Mutants of a minibinder against Listeria innocua lin0497

The target is the UPF0291 protein lin0497 from Listeria innocua serovar 6a.

Target sequence: MKLLLKNINELAAKQKSEGLTAFEKERQAALRQEYLKKIRGTVQDNLHHVTIIDPLGDDVTPKKLKEIQAELRG

Starting binder sequence: SLHIPYTPKKPGDEAATRKAAEPFLNEVRKIIKRDINDPDEQNIIFNEMKELIWSLFREKGKGKPPGKTYTLIIDPNMDDDSN

Backbone model:
Amino acid sequence: MKLLLKNINELAAKQKSEGLTAFEKERQAALRQEYLKKIRGTVQDNLHHVTIIDPLGDDVTPKKLKEIQAELRG
Amino acid sequence: SLHIPYTPKKPGDEAATRKAAEPFLNEVRKIIKRDINDPDEQNIIFNEMKELIWSLFREKGKGKPPGKTYTLIIDPNMDDDSN
């Protein structure tokens, strides 16, 4: 993560001061997708553990999500 | 943990979905601002995440009868490997 963020921030700074070549724009897009992949995984993990409560206090969390959680038990 | 009200007024209520996603989107925005120095880069990344998060909240609300207020309980753990 630290090296990925260093590279992203260096290219963004260069873009603001000098601009980027076509190769560097492709590099920037690839690094952005790597970061998004990591953040996307974290978001999905957080939202796999969401509980939905109706006004009566009953758990109405979708059954498909509970099945996925059971399959991850290893 | 986040306790988020979700109040759909119609089936597939996108406005209610996006409103319910706001507190979680704010947590994601904080992580992006911590990691990414450049505001334009922050916005590009956040906009990509916004579409995903809306789709996930839309899926959570799928099949829920409208006209009621549900509570979404989320315990965010958005730690990275920043040692």

All structures and outcomes described here are computed predictions, not laboratory measurements.

The first mutant, L52F/D81Y, pushes predicted binding upward from the starting design. In the binder's second helix, L52 lies against target R40 alone, whereas the larger F52 also reaches V43 and Q44. In the binder's tail, D81 has no stable partner, but Y81 rests on target M1 and I39 and hydrogen bonds to Y35. Both rings plausibly bury more surface, so neither takes sole credit. This mutant becomes the parent.

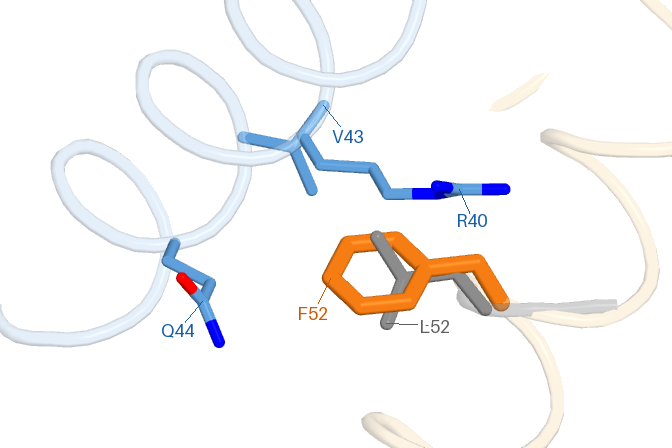
L52F beside target R40, V43 and Q44, with the old side chain in gray, the new one in orange and target residues in blue. Dashes in these pictures mark polar contacts in a single prediction; the text counts only contacts that most of the models share.

The predicted affinity of F52Y/K60I, set against the parent, comes out about even. Binder Y52 keeps target R40 and V43 but loses Q44. Further along the helix, I60 gives up the lysine's packing and hydrogen bond with target L47, keeps V50 and gains I52. The exchanges may roughly cancel, and the parent is retained.

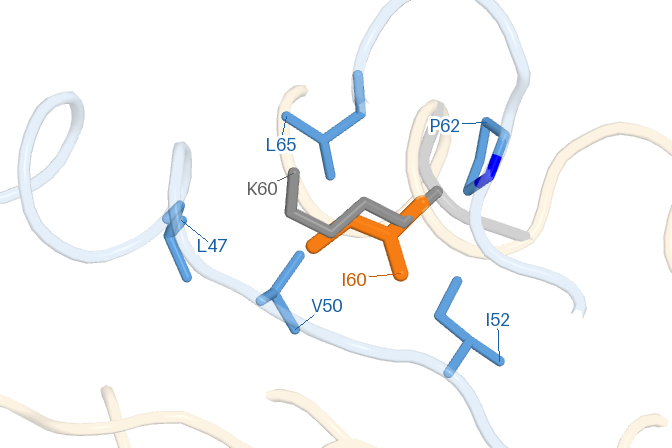
K60I with target L47, V50, I52, P62 and L65.

E48Y/T71W is expected to weaken binding severely. In the parent, binder E48 lies on target L36 and forms a salt bridge with R40, while binder T71 pairs its backbone with target I53. The mutant cannot be placed reliably, so its contacts are unknown. Either the lost charge or the added bulk could be responsible, and neither mutation is kept.

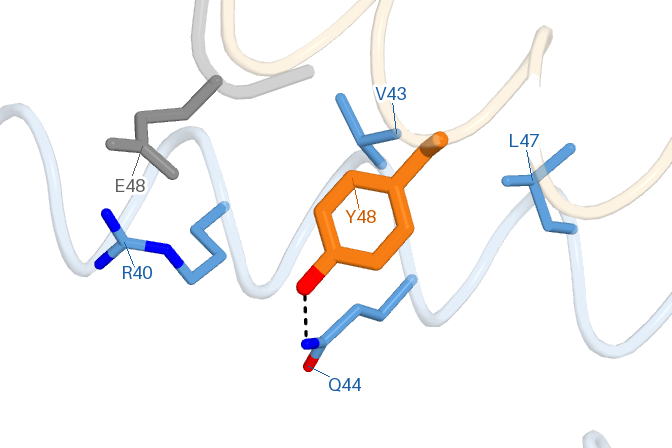
E48Y near target R40, V43, Q44 and L47, with the old binder laid onto the new pose.

Per the model, binding after T71I/I73T moves downward relative to the parent. These positions in the binder's second strand keep their backbone hydrogen bonds to target I53 and T51, respectively. The losses lie elsewhere, as binder K60 stops packing against target L47 and V50, and binder I36 leaves target I8. The strand's own contacts do not explain the decline.

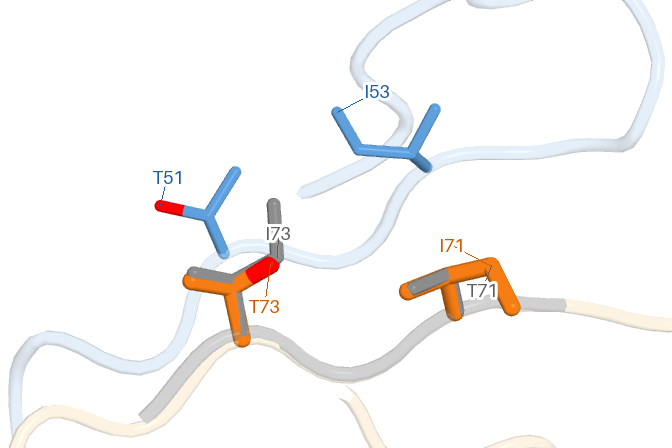
T71I and I73T opposite target T51 and I53.

The next mutant modeled is N37S/D38W, which appears to impair binding. In the loop between the binder's helices, S37 keeps the backbone hydrogen bond to target N9 but not the asparagine's packing. Binder W38 spreads over target N9, A12 and A13, at the cost of the aspartate's salt bridge with K16. The added surface may be a poor substitute for that charge pair, although the serine could also contribute.

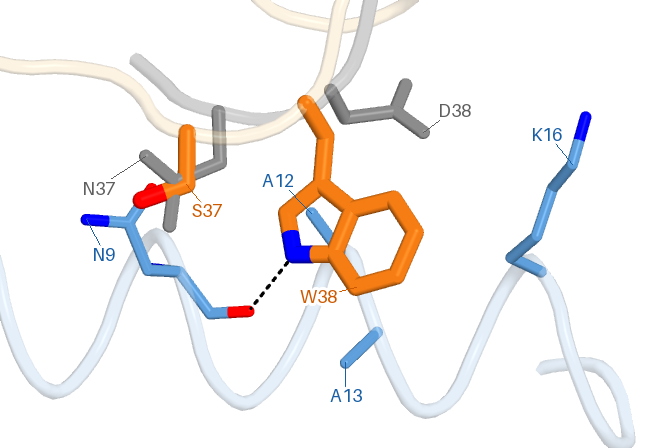
N37S and D38W with target N9, A12, A13 and K16.

F52I/K64V pushes computed binding downward. Isoleucine at binder position 52 touches only target R40, as the original leucine did, which suggests that reaching V43 takes a ring. In the loop after the second helix, binder K64 rests on target I52 and V60 and hydrogen bonds to the V60 backbone, whereas the short valine only grazes I52 and P62. Both sites lose contact, and the parent stands.

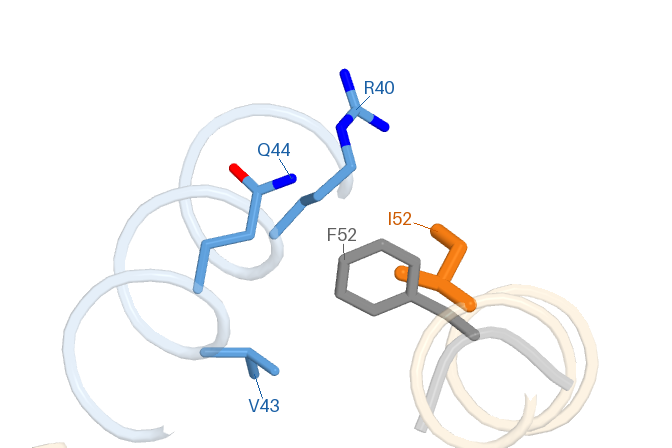
F52I beside target R40, V43 and Q44.

Set against the parent, F57Y/Y81W comes out roughly level in predicted affinity. Either ring at binder position 57 sits on target L47. Binder W81 covers more than the tyrosine, spanning target M1, L5, Y35, I39 and T42, and trades the hydrogen bond to Y35 for a backbone one to T42. The wider footprint brings no evident advantage, and the pair is not adopted.

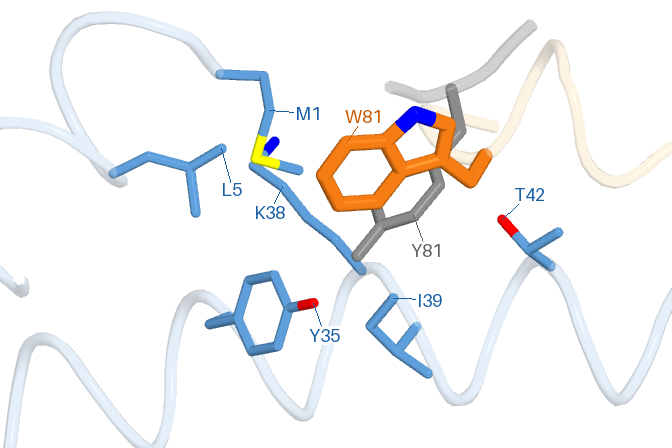
Y81W among target M1, L5, Y35, K38, I39 and T42.

The expectation for K64L/P76V is that it strengthens binding slightly. Binder L64 keeps target I52 but loses the lysine's contacts with V60, and binder position 76 only brushes target N46 before and after. Leucine may suit its nonpolar neighbor, or removing proline may relax the tail, but the contacts give no clear reason for the gain. Both mutations pass into the new parent.

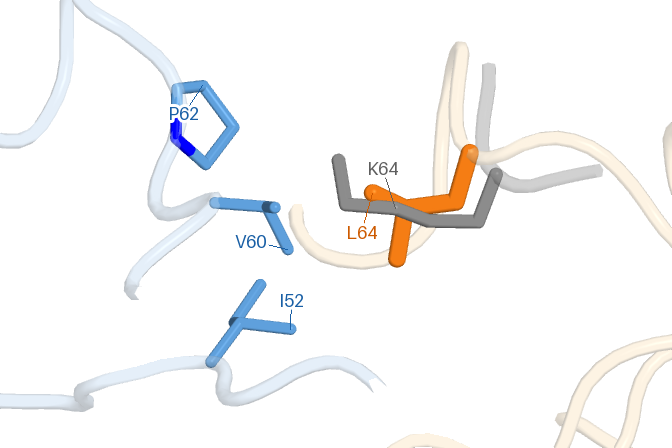
K64L with target I52, V60 and P62.

Modeled binding after I45Y/M78T moves neither up nor down to any clear degree. In the binder's second helix, Y45 keeps the isoleucine's contacts with target R32 and Y35 and adds L36. In the tail, the shorter T78 loses the methionine's hold on target T42. A gain may be offsetting a loss, and the parent is unchanged.

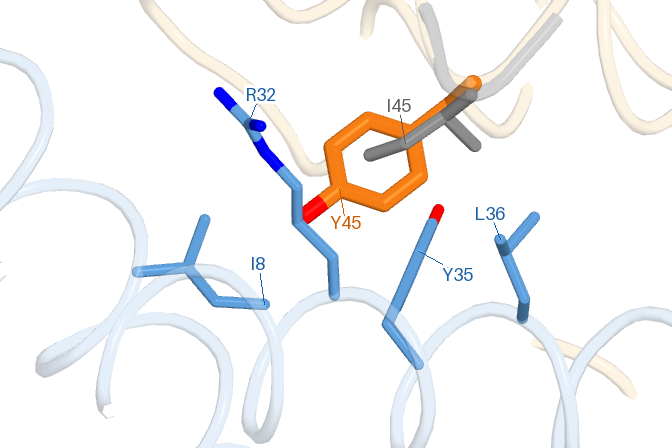
I45Y with target I8, R32, Y35 and L36.

When D35N/G61L is modeled, it appears to enhance binding slightly. At the end of the binder's first helix, N35 keeps the aspartate's contact with target L5 and its hydrogen bonds to N9 and Y35, though it no longer packs against that tyrosine. A charge thus seems unnecessary here. Binder L61 adds a glancing contact with target I52 and may steady the second helix better than glycine. The effects cannot be separated, and this mutant becomes the parent.

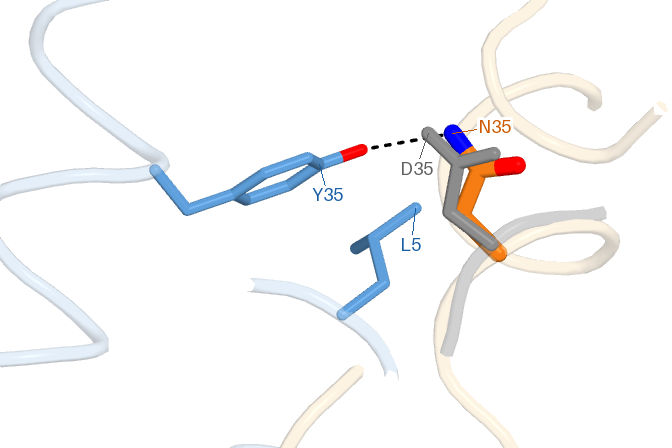
D35N beside target L5 and Y35.

D75P/N83Q leaves predicted binding essentially where it was. Binder D75 only skims target N46, whereas P75 settles against target H49, and the binder's terminal residue stays loosely associated with the start of the target chain. Elsewhere, the salt bridge from binder E48 to target R40 disappears while other contacts form. The parent is retained.

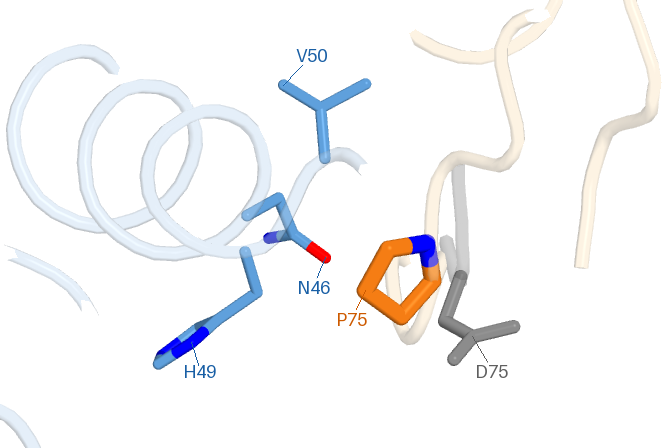
D75P with target N46, H49 and V50.

The computed affinity of D79P/N83Q comes out on a par with the parent's. Binder D79 has no lasting partner and P79 scarcely reaches target T42, while either amide at binder position 83 merely brushes target K2. These tail positions seem peripheral, and neither mutation is carried forward.

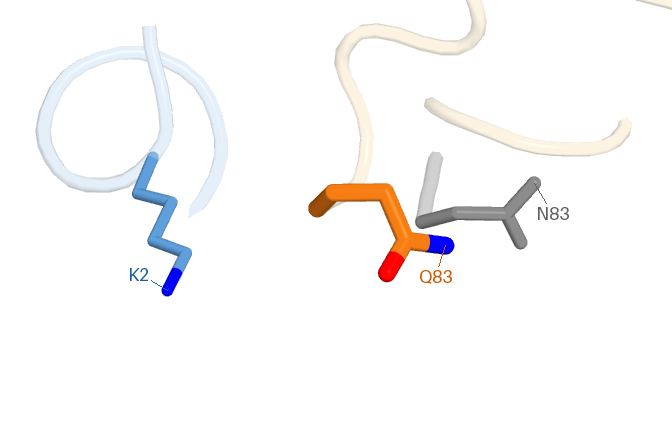
N83Q near target K2.

I31Y/K60I is expected to leave binding about unchanged. In the binder's first helix, Y31 stays at the fringe of target Y35 and just reaches I39. Binder I60 replaces the lysine's hydrogen bond to the target L47 backbone with packing against L47 and V50. This second neutral pair containing K60I suggests that either kind of contact can serve, and the parent stands.

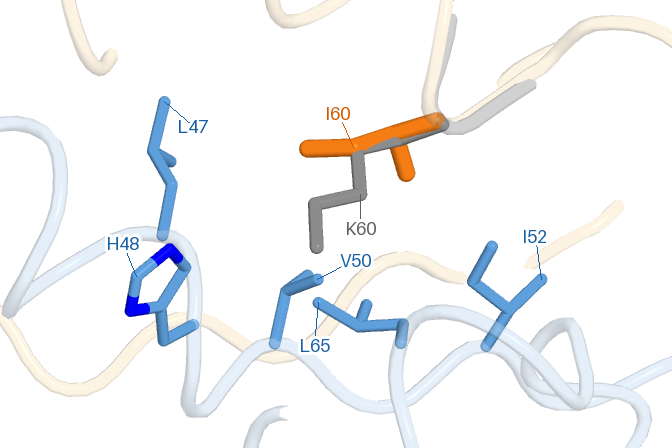
K60I with target L47, H48, V50, I52 and L65.

According to the model, binding after F24M/I32V moves downward. The ring of F24, in the binder's first helix, spans target V43, N46 and L47, but methionine keeps only L47. Binder M49 and I53 also lose target V43, while binder position 32 is marginal with either side chain. Loosened packing around target V43 is the likelier cause, although F24M is not tested alone.

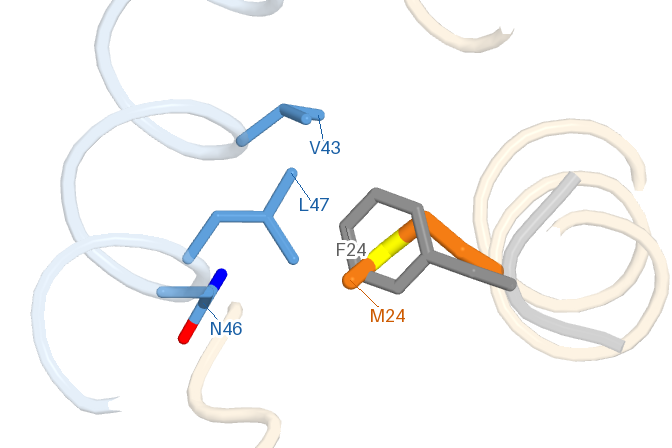
F24M with target V43, N46 and L47.

Modeled next is M49H/T71M, which appears to impair binding greatly. From the middle of the second helix, binder M49 lies across target L36, I39, R40 and V43, whereas the more polar, less flexible histidine reaches only L36 and I39. Binder F24 also loses target L47. Binder M71 preserves the backbone pairing with target I53, so the contacts point toward position 49 without excluding a cost at 71.

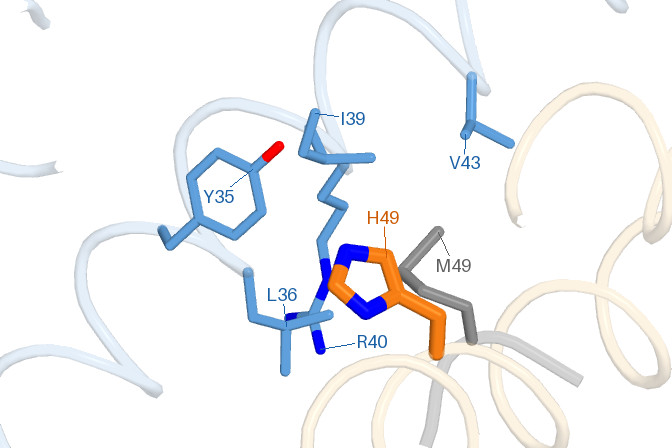
M49H among target Y35, L36, I39, R40 and V43.

L61W/Y70V nudges predicted binding slightly downward. Binder W61 packs against target V50 and I52, where leucine hardly made contact. In the second strand, however, V70 keeps only target I52, giving up the tyrosine's reach to D54 and V60, and binder K68 leaves target P55. These losses may just outweigh what the tryptophan adds.

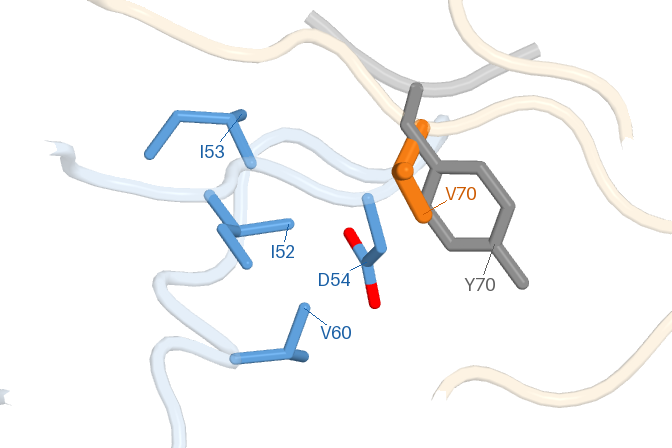
Y70V with target I52, I53, D54 and V60.

In predicted affinity, T71V/D75Q comes out about even with the parent, which is kept. Binder V71 maintains the backbone pairing with target I53, and binder Q75 is as marginal to target N46 as the aspartate was. Valine resembles threonine in size and branching, so the hydroxyl appears dispensable. The larger residues tried at 71 all occur in poorer mutants, though always alongside another mutation.

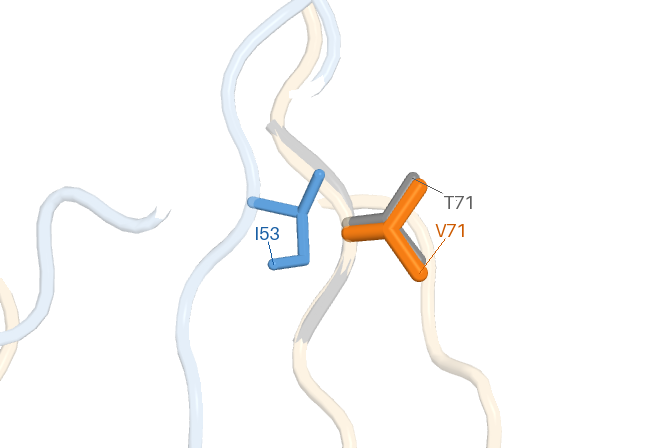
T71V opposite target I53.

N37H/E41Y is predicted to weaken binding. Binder H37 keeps the asparagine's contacts with target N9. Early in the second helix, Y41 lies against target I8 and R32 and hydrogen bonds to the R32 backbone, but forfeits the glutamate's salt bridge with R32 and hydrogen bond to Q28. Binder D38 and D40 also lose their salt bridges to target K16, although D38 finds R32 instead. As with N37S/D38W, disrupted charge pairing is a plausible cause.

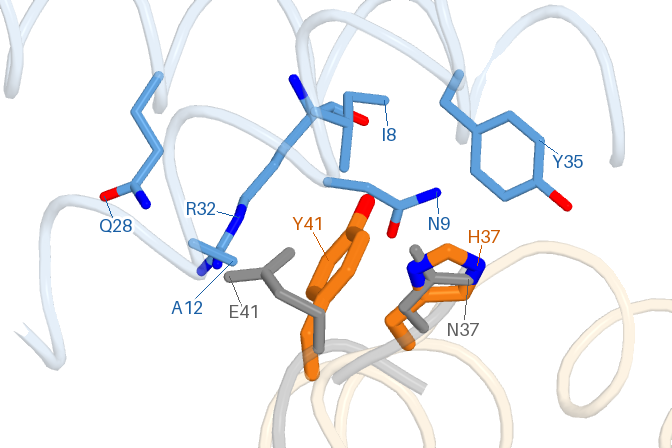
N37H and E41Y with target I8, N9, A12, Q28, R32 and Y35.

The best design overall is D35N/L52F/G61L/K64L/P76V/D81Y, which has a confidently modeled interface and is predicted to bind far better than the start.

Final binder sequence: SLHIPYTPKKPGDEAATRKAAEPFLNEVRKIIKRNINDPDEQNIIFNEMKEFIWSLFREKLKGLPPGKTYTLIIDVNMDDYSN

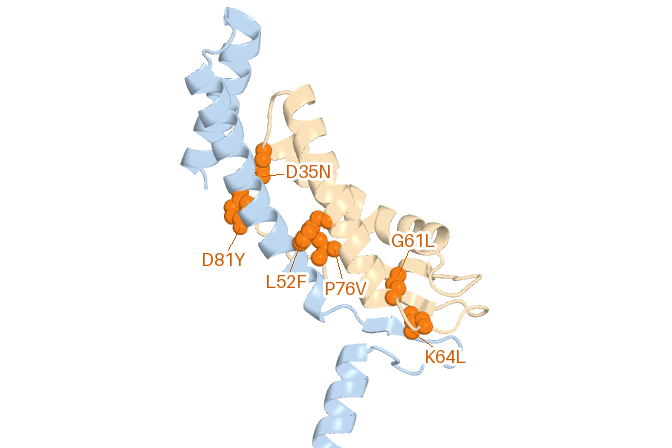
The whole final complex, with the target in pale blue, the binder in pale orange and the side chains that differ from the start as orange spheres.

The predictions favor a binder that covers the target's helical surface from L36 to L47 with large, mostly nonpolar side chains. That means phenylalanine at binder position 24, methionine at 49 and an aromatic ring at 52, all converging on target V43. Beside this core, they favor acidic residues at binder positions 38, 40 and 41 facing target K16 and R32, and, less certainly, glutamate at 48 near target R40. At the other end, binder positions 71 and 73 pair through the backbone with the target strand. Threonine or valine serves at 71, with isoleucine retained at 73 and tyrosine at 70.

An aromatic residue at binder position 81 and the smaller gains from K64L/P76V and D35N/G61L are also favored, although all of this evidence comes from paired mutations. Binder positions 60, 75, 79 and 83 tolerate the replacements tried. The predictions argue against removing the rings at binder positions 24, 52 or 70, placing histidine at 49, or exchanging the acids at 38, 41 or 48 for bulky aromatics.